Substitutions in a nanobody against a bacterial DUF6917 protein

The target is a bacterial DUF6917 domain-containing protein: MHGESVVKYATHGTLVKVLTHRRDDRGMRLEDFASRCVRRGEIHELVTTDQRETAAGTRVDRVGFLGFAEMGCGGVLDRGDQVWIDGRPVGTVLGFDSCHFPNHYNILISVPEPVTGRDLALAPRADVRFVPAAAEPDGTTEMPEEEVEELR

The starting binder is a 122-residue nanobody: QVQLQESGGGLVQAGGSLRLSCAASGNLSNIYLIGWYRQAPGKERELVAGINSRGIINYADSVKGRFTISRDNAKNTVYLQMNSLKPEDTAVYYCAVILVSSDPYDLITIYWGQGTQVTVSS

Backbone model:
Amino acid sequence: MHGESVVKYATHGTLVKVLTHRRDDRGMRLEDFASRCVRRGEIHELVTTDQRETAAGTRVDRVGFLGFAEMGCGGVLDRGDQVWIDGRPVGTVLGFDSCHFPNHYNILISVPEPVTGRDLALAPRADVRFVPAAAEPDGTTEMPEEEVEELR
Amino acid sequence: QVQLQESGGGLVQAGGSLRLSCAASGNLSNIYLIGWYRQAPGKERELVAGINSRGIINYADSVKGRFTISRDNAKNTVYLQMNSLKPEDTAVYYCAVILVSSDPYDLITIYWGQGTQVTVSS
């Protein structure tokens, strides 16, 4: 998945529901694409996993559910984006799963061990941000981020 | 590496009290959350009480008003004072710490203690 631009603004949203359960046999499937466009007002599920394989169609079974986030802006979410909740990092976007289409998509977040919204003491209205990953160390120039004040 | 050692569990009559201690060792920089979790037979592990990086304390609704979490930073020790215990509080209690990592992909690291059994008889 090389060659995608990382010059973009951070996408933000708000937790509208906190989830508290986990599964060892969930059966999610990783979508082919490493990116997803989102629009303001879309609600998507945040799901953590300790599985790291990114091959298309990879089965994702060990999951912890964080909650649902409403997008506060349009944007592009990419594999590798950092997920920050209430100004603290949680994990990185692994990819996306559509098993609940058309209701919502699942945003899979790589963590060392599946965690739930209860495990992280999350609350409704928590700020959620998808922060672009740093540019690759060799030869990639990162553009300045323009929306610093939205990161409060 | 971080190591966590719980103590203070045991058998107690309903209405009684216990105090759990968790001694932490290792590098405890950048704590996301430190606290106590419990797991009863047939149930998922749940946060009982935690202290976040800003010192804000969160309690599970089922223990609010009965349990008190505290921390001794000088000793790197976290305590859980459990009062007015009920049979429903019977579980293995785990100390845990979640640290913020500088790793670009594993942004948190989670350390668990081995657990200490609390049994509340009716």

The site combines a target strand (Arg88 to Thr92), a loop (Pro112 to Val115) and a short helix (Arg118 to Leu120) with the residues just beyond it. Both chains are numbered sequentially, without an antibody scheme, and every substitution is in the binder. All structures and binding effects are computed rather than measured, so they may be mistaken. The starting design serves as the current lead.

What does p.Asn30Tyr/p.Leu33Arg/p.Val100Ile do? In CDR1, Asn30 has no stable partner and Leu33 grazes target Asp119 and Ala121, while Val100 in CDR3 rests on target Pro89. The trial is computed to be strongly unfavorable and is dropped. No reliable binding geometry emerges. Three larger side chains may crowd the interface, but none can be singled out.

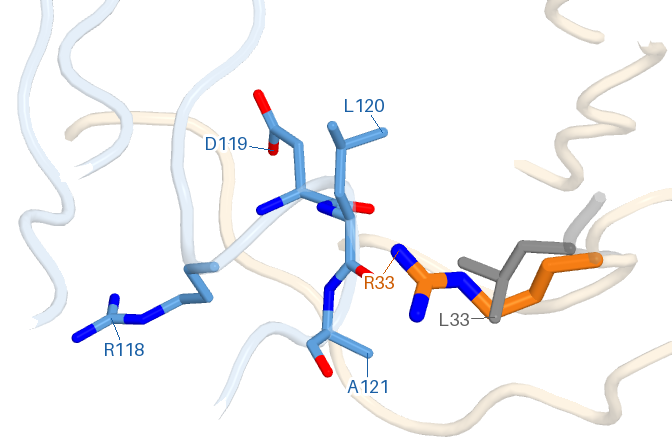
The p.Leu33Arg substitution is overlaid on the earlier pose, with the old side chain gray, the new one orange and target Arg118 to Ala121 blue. Throughout, dashed lines are the polar contacts of just the one model drawn; the discussion ignores those that don't recur across predictions.

How does p.Tyr32Phe/p.Ile98Val fare? Tyr32 in CDR1 lies against target Arg88 and Leu120, and Ile98 in CDR3 just reaches target Asp119 and Leu120. This pair is computed to be highly unfavorable, leaving the nanobody's placement uncertain. Only a hydroxyl and a methyl group are removed, and the contacts do not reveal which matters.

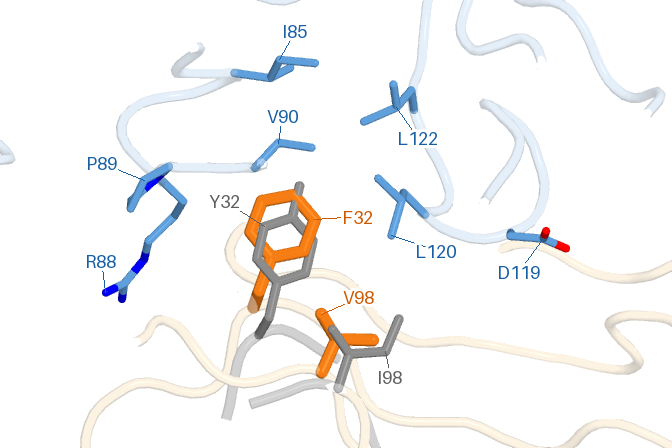
The p.Tyr32Phe/p.Ile98Val pair appears beside target Arg88, Val90, Asp119 and Leu120.

What follows from p.Asp106Gly/p.Leu107Ile in CDR3? Asp106 forms a salt bridge with target Arg52 and touches Pro112, while Leu107 covers target Gln82, Pro89, Gly91 and Thr92. The computed effect is strongly unfavorable, with no dependable pose. A flexible glycine beside a beta-branched isoleucine could change the loop's shape.

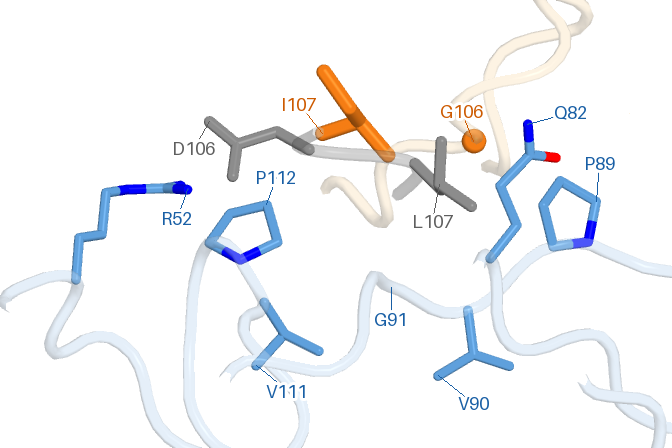
Target Arg52, Gln82, Pro89 and Pro112 surround p.Asp106Gly/p.Leu107Ile.

What about p.Leu33Lys/p.Ile108Val? Leu33 brushes target Asp119 and Ala121, and Ile108 in CDR3 sits on target Val90. Together the substitutions are computed to be very unfavorable, and the complex cannot be modelled confidently. Lysine may be too long despite the nearby acid, or valine too short to cover the strand.

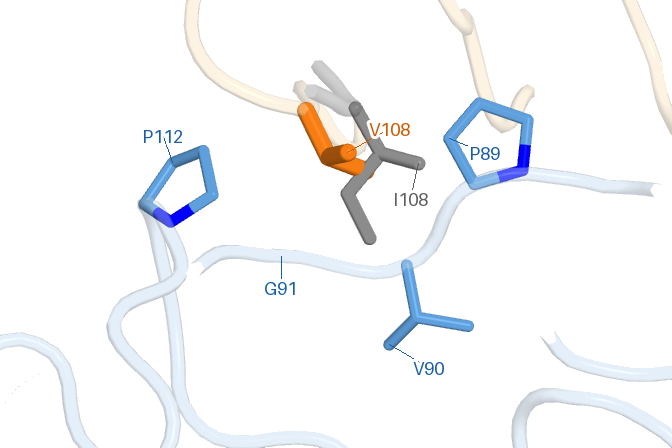
The p.Ile108Val substitution is overlaid on the earlier pose near target Pro89, Val90, Gly91 and Pro112.

How does the interface respond to p.Asn58Tyr/p.Val100Trp/p.Pro104Leu? Asn58 in CDR2 meets target Ala121; in CDR3, Val100 meets target Pro89 and Pro104 skims target Gln82 and Thr92. The response is computed to be strongly unfavorable, again without a trustworthy pose. Added aromatic bulk or the loss of proline's rigidity could be responsible.

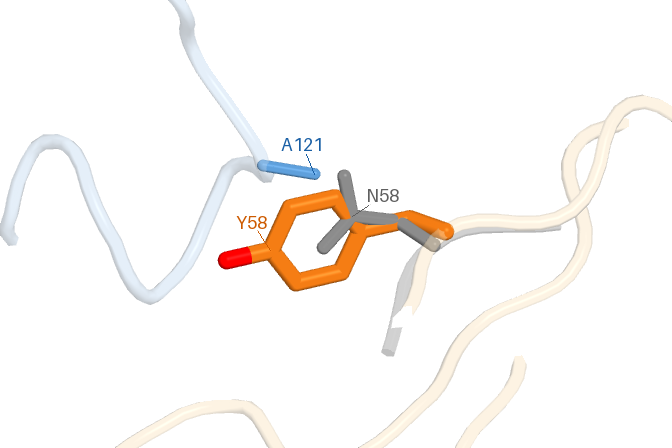
The p.Asn58Tyr substitution is shown with target Ala121.

What happens with p.Leu107Gly/p.Ile108Leu? Leu107 lies across target Gln82, Pro89, Gly91 and Thr92, and Ile108 against target Val90. The pair is computed to be unfavorable and is not kept. Leu108 gains a backbone hydrogen bond to target Val90 and reaches Leu120, but Gly107 hardly meets the strand, and binder Asp106 loses target Arg52 and Pro112. Those losses may outweigh the gains.

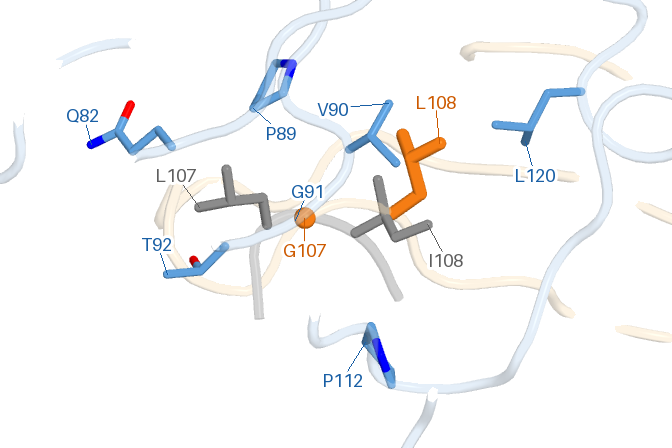
The p.Leu107Gly/p.Ile108Leu pair is drawn with target Pro89 to Thr92, Pro112 and Leu120.

What is the effect of p.Leu33Thr/p.Tyr105Arg? Both old residues make only glancing contact, Leu33 with target Asp119 and Ala121, and CDR3's Tyr105 with target Thr92 and Ser110. The trial is computed to be favorable and becomes the current lead. Thr33 hydrogen bonds to the backbone of target Asp119 and packs against Leu120, whereas Arg105 only grazes target Arg52. A small polar side chain plausibly suits the exposed backbone at the helix end, although neither substitution is tested alone.

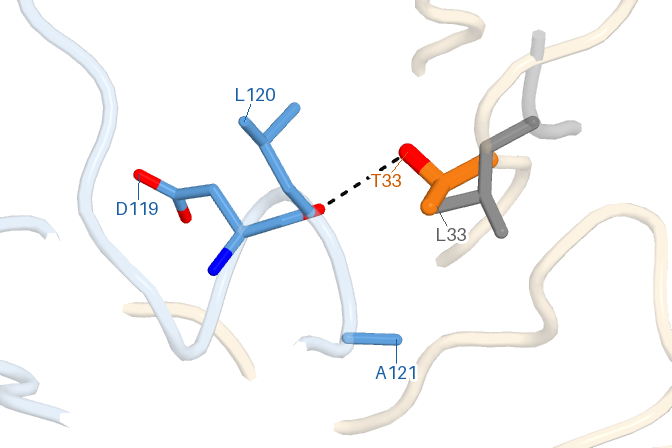
Target Asp119, Leu120 and Ala121 are shown around p.Leu33Thr.

How does p.Tyr32Glu/p.Ile110Leu compare with this lead? Tyr32 now contacts target Arg88, Val90 and Leu120, and Ile110 in CDR3 touches target Glu113. It is computed to be strongly unfavorable, with no reliable placement. Glutamate could pair with the arginine, but its charge is probably a poor replacement for a ring against two hydrophobic residues.

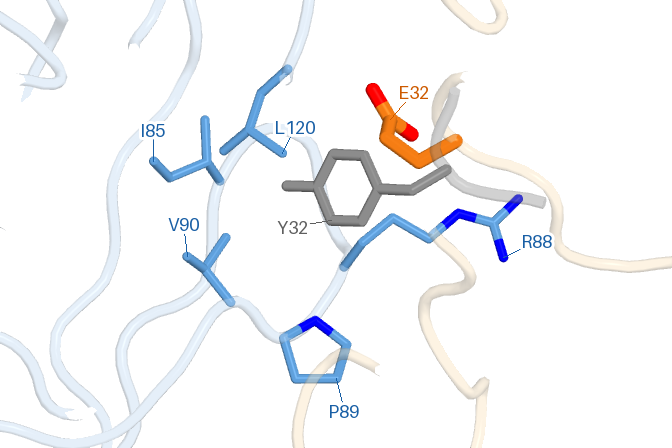
The p.Tyr32Glu substitution appears with target Ile85, Arg88, Val90 and Leu120.

What comes of p.Tyr59Leu/p.Leu107Ile? Tyr59 in CDR2 just reaches target Arg118, and Leu107 still covers target Gln82, Pro89, Gly91 and Thr92. The computed result is highly unfavorable. The Leu59 backbone hydrogen bonds to target Arg118, Ile107 trades target Gln82 for Val90, and binder Trp112 stops packing against target Glu113. These modest shifts do not explain so large a penalty.

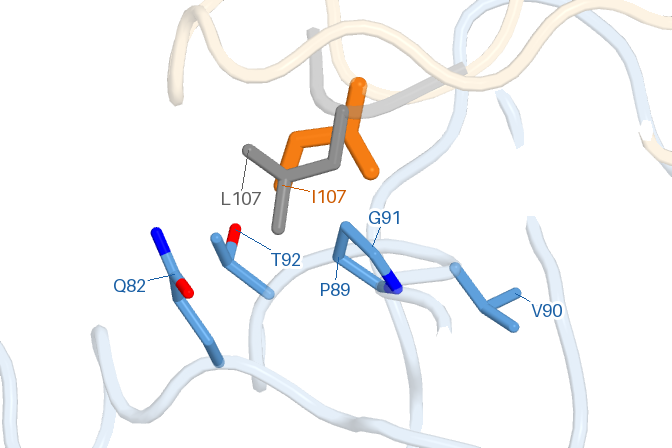
The p.Leu107Ile substitution is seen against target Gln82 and Pro89 to Thr92.

How does p.Ser53Arg/p.Leu107Met turn out? Ser53 in CDR2 hydrogen bonds to target Arg88, and Leu107 spans target Gln82 and the strand. The pair is computed to be roughly neutral, so the current lead stays. Arg53 packs against target Arg88, bringing like charges together, and Met107 exchanges target Thr92 for Trp84. New packing may offset the repulsion and the lost hydrogen bond.

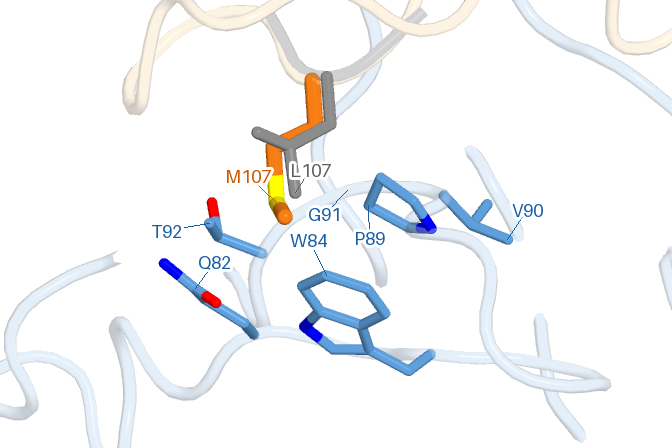
Target Gln82, Trp84 and Pro89 to Thr92 frame p.Leu107Met.

What does p.Thr33Ala/p.Leu107Gly/p.Ile108Pro bring? Thr33 engages target Asp119 and Leu120, Leu107 covers the strand, and Ile108 now contacts target Val90, Val111 and Val115. The combination is computed to be strongly unfavorable, and the nanobody shifts. Ala33 loses the hydrogen bond, Gly107 makes only faint contacts, and Pro108 retains just target Val90. Weakening the hold on helix and strand together is a likely cause.

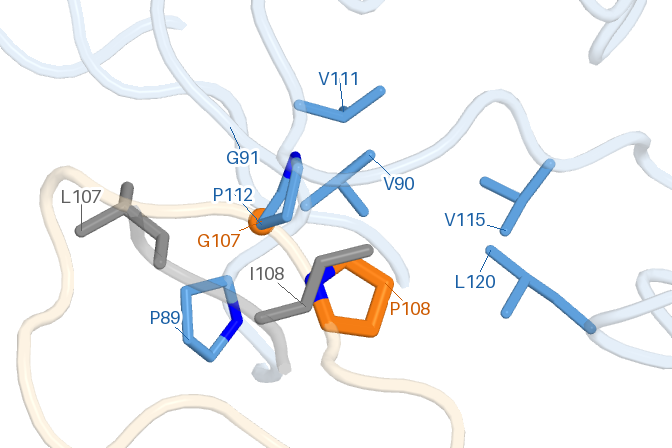
The p.Leu107Gly/p.Ile108Pro substitutions are shown with target Val90, Val111, Val115 and Leu120.

What about p.Asp106Leu/p.Leu107Gly? Asp106 pairs with target Arg52 and touches Pro112, and Leu107 rests on the strand. The effect is computed to be about neutral, and the pair is not carried forward. Both new residues merely skim the target, but binder Ile108 gains a backbone hydrogen bond to target Val90, and binder Ile110 reaches target Val115. Backbone pairing may compensate for the salt bridge and leucine packing, which both appear dispensable.

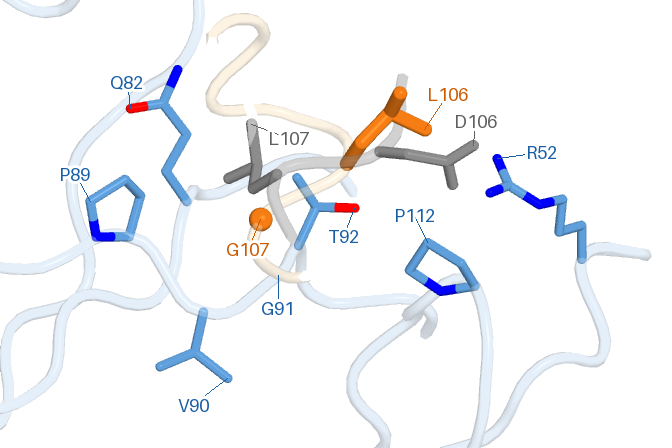
The p.Asp106Leu/p.Leu107Gly pair appears near target Arg52, Pro89 to Thr92 and Pro112.

How does p.Asn58Thr/p.Asp106Leu/p.Ile108Leu fare? Asn58 hydrogen bonds to the backbone of target Arg118 and touches Ala121, Asp106 pairs with target Arg52, and Ile108 contacts target Val90, Val111 and Val115. This trial is computed to be very unfavorable and yields no credible pose. Since Leu106 is tolerated beside Gly107, suspicion falls on positions 58 and 108, or on the combination.

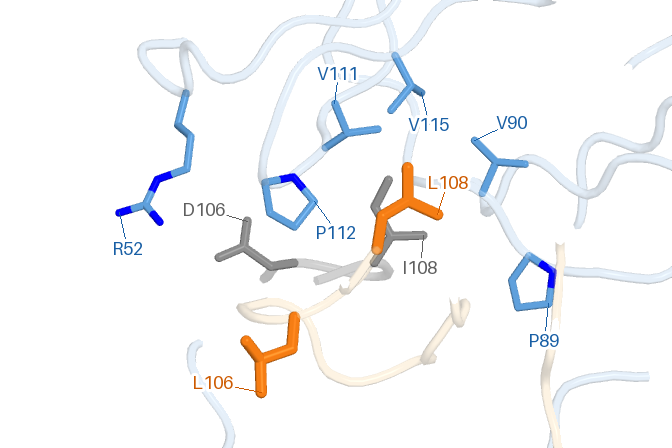
Target Arg52, Val90, Val111, Pro112 and Val115 surround p.Asp106Leu/p.Ile108Leu.

What follows from p.Tyr32Phe/p.Ile110Arg? Tyr32 lies against target Arg88, Val90 and Leu120, and Ile110 against target Glu113. Computed to be favorable, both substitutions enter the current lead. Phe32 keeps the same partners, while Arg110 forms salt bridges with target Glu113 and Asp119 and hydrogen bonds to the Pro114 backbone. Matching this acidic patch probably outweighs the nearness of positive target Arg22, though the arginine is not isolated. Phe32's acceptance also suggests that the earlier p.Tyr32Phe/p.Ile98Val penalty comes from Val98 or the different background.

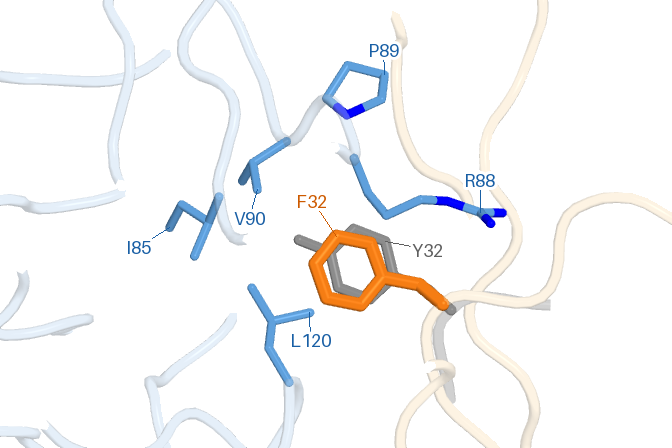
The p.Tyr32Phe substitution is drawn with target Ile85, Arg88, Val90 and Leu120.

What happens with p.Asn30Glu/p.Ile98Arg? The Asn30 backbone now hydrogen bonds to target Arg88, and Ile98 packs against target Asp119 and Leu120. The computed outcome is strongly unfavorable, with the binding geometry unresolved. A long, charged arginine may not fit where isoleucine meets the helix, although the glutamate could also contribute.

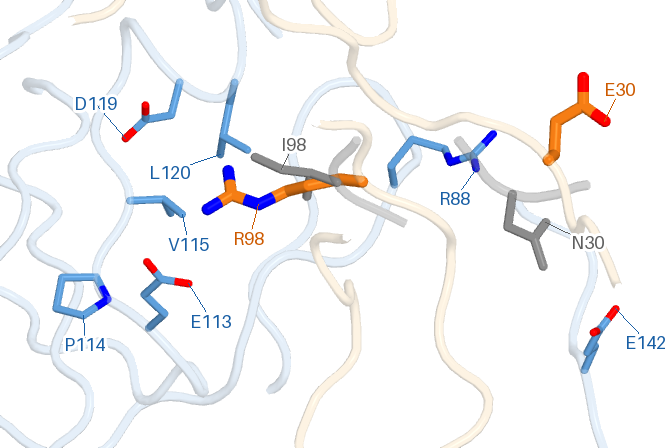
The p.Asn30Glu/p.Ile98Arg pair is overlaid on the earlier pose with target Arg88, Glu113, Asp119 and Leu120.

What is the effect of p.Ile56Asn/p.Asp106Ile/p.Leu107Gly? Ile56 in CDR2 touches target Ala123, Asp106 engages target Arg52 and Pro112, and Leu107 covers target Gln82, Pro89 and Gly91. The set is computed to be favorable and is adopted as the current lead. Asn56 hydrogen bonds to the backbone of target Ala121, Ile106 keeps target Pro112 without the salt bridge, and Gly107 only brushes the strand. Binder Thr33 moves its hydrogen bond to the target Leu120 backbone, and binder Phe32 gains target Leu122. Because the similar p.Asp106Leu/p.Leu107Gly is neutral, Asn56 is a plausible contributor, but so is Ile106.

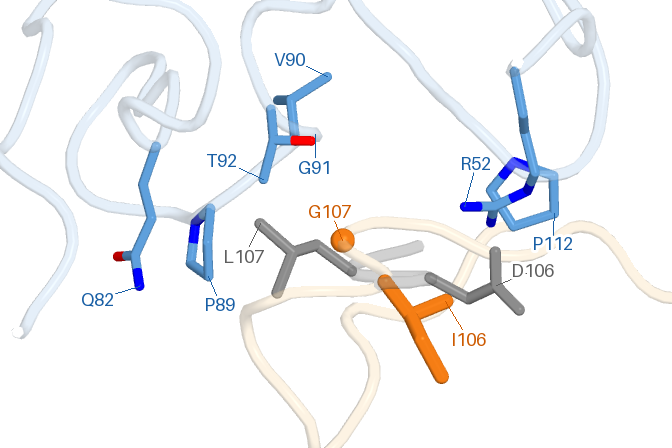
The p.Asp106Ile/p.Leu107Gly substitutions appear with target Arg52, Gln82, Pro89 to Thr92 and Pro112.

How does p.Asn30Gln/p.Asn56Asp/p.Ile108Tyr compare? Asn30 hydrogen bonds to target Arg88, and Asn56 to the target Ala121 backbone. Ile108 pairs backbones with target Val90 and packs among Val90, Val115 and Leu120. The trial is computed to be highly unfavorable. Gln30 scarcely reaches target Arg88, Asp56 loses its hydrogen bond and approaches acidic target Asp86, and Tyr108 spreads over the target loop but gives up the backbone pairing. Repulsion and lost hydrogen bonds probably outweigh the broader packing.

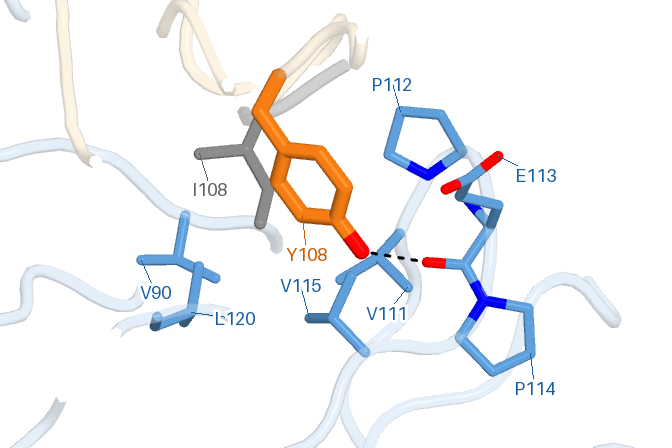
Target Val90, Val111 to Val115 and Leu120 are shown around p.Ile108Tyr.

What does p.Ser53Ile/p.Pro104Ala do? Ser53 hydrogen bonds to target Arg88, and Pro104 rests on target Gln82. It is computed to make little difference and is not kept. Ile53 packs against target Arg88 and Ala104 adds target Pro89, while the backbone of binder Ile31 loses its hydrogen bond to Arg88. Nonpolar gains seem to balance polar losses.

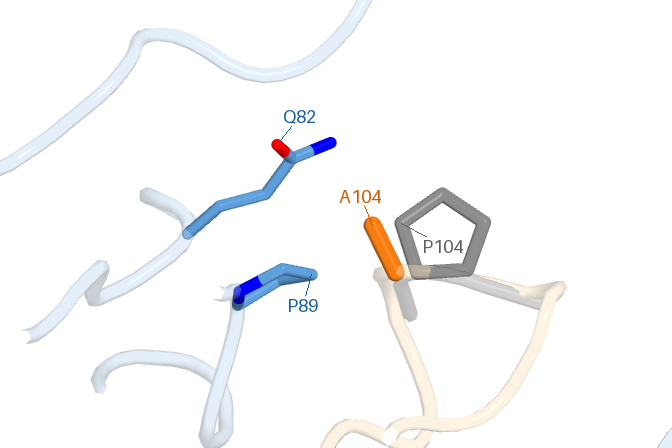
The p.Pro104Ala substitution is seen beside target Gln82 and Pro89.

The best design overall carries p.Tyr32Phe/p.Leu33Thr/p.Ile56Asn/p.Tyr105Arg/p.Asp106Ile/p.Leu107Gly/p.Ile110Arg. It is computed to be far more favorable than the start, with a confidently modelled interface. Its sequence is: QVQLQESGGGLVQAGGSLRLSCAASGNLSNIFTIGWYRQAPGKERELVAGINSRGNINYADSVKGRFTISRDNAKNTVYLQMNSLKPEDTAVYYCAVILVSSDPRIGITRYWGQGTQVTVSS

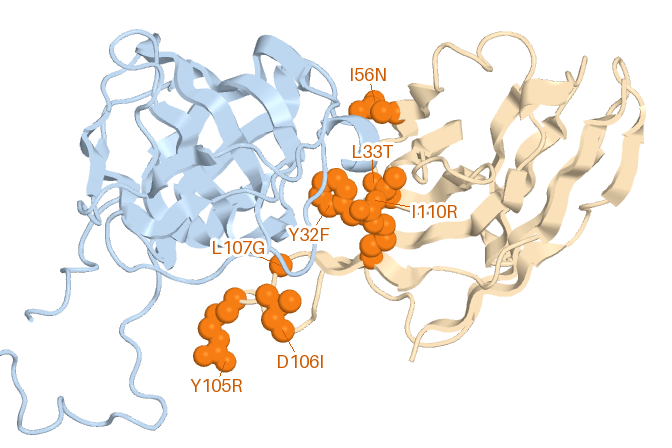
The whole complex shows the target in pale blue and the binder in pale orange, with side chains that differ from the start as orange spheres.

Against this target, the predictions favor a hydrophobic center bordered by well-placed polar groups. The center consists of an aromatic ring at binder position 32 and isoleucines at 98 and 108, which between them cover target Val90, Val115 and Leu120, with Ile108 also pairing with the strand's backbone. Small neutral polar residues, binder Thr33, Asn52, Asn56 and Asn58, hydrogen bond to the target backbone from Arg118 to Ala121. Binder Asn30 and Ser53 engage target Arg88. Binder arginines meet the target's acids, Arg110 at Glu113 and Asp119, and Arg54 at Asp86.

The predictions leave some freedom at binder positions 53, 104, 106 and 107, where glycine at 107 is accepted beside a hydrophobic residue at 106. They disfavor designs with a charge at 32, 33, 56 or 98, a larger residue at 100, isoleucine at 107, or any tested replacement of Asn30, Asn58 or Ile108. Because every trial combines substitutions, these preferences are inferred from patterns across trials.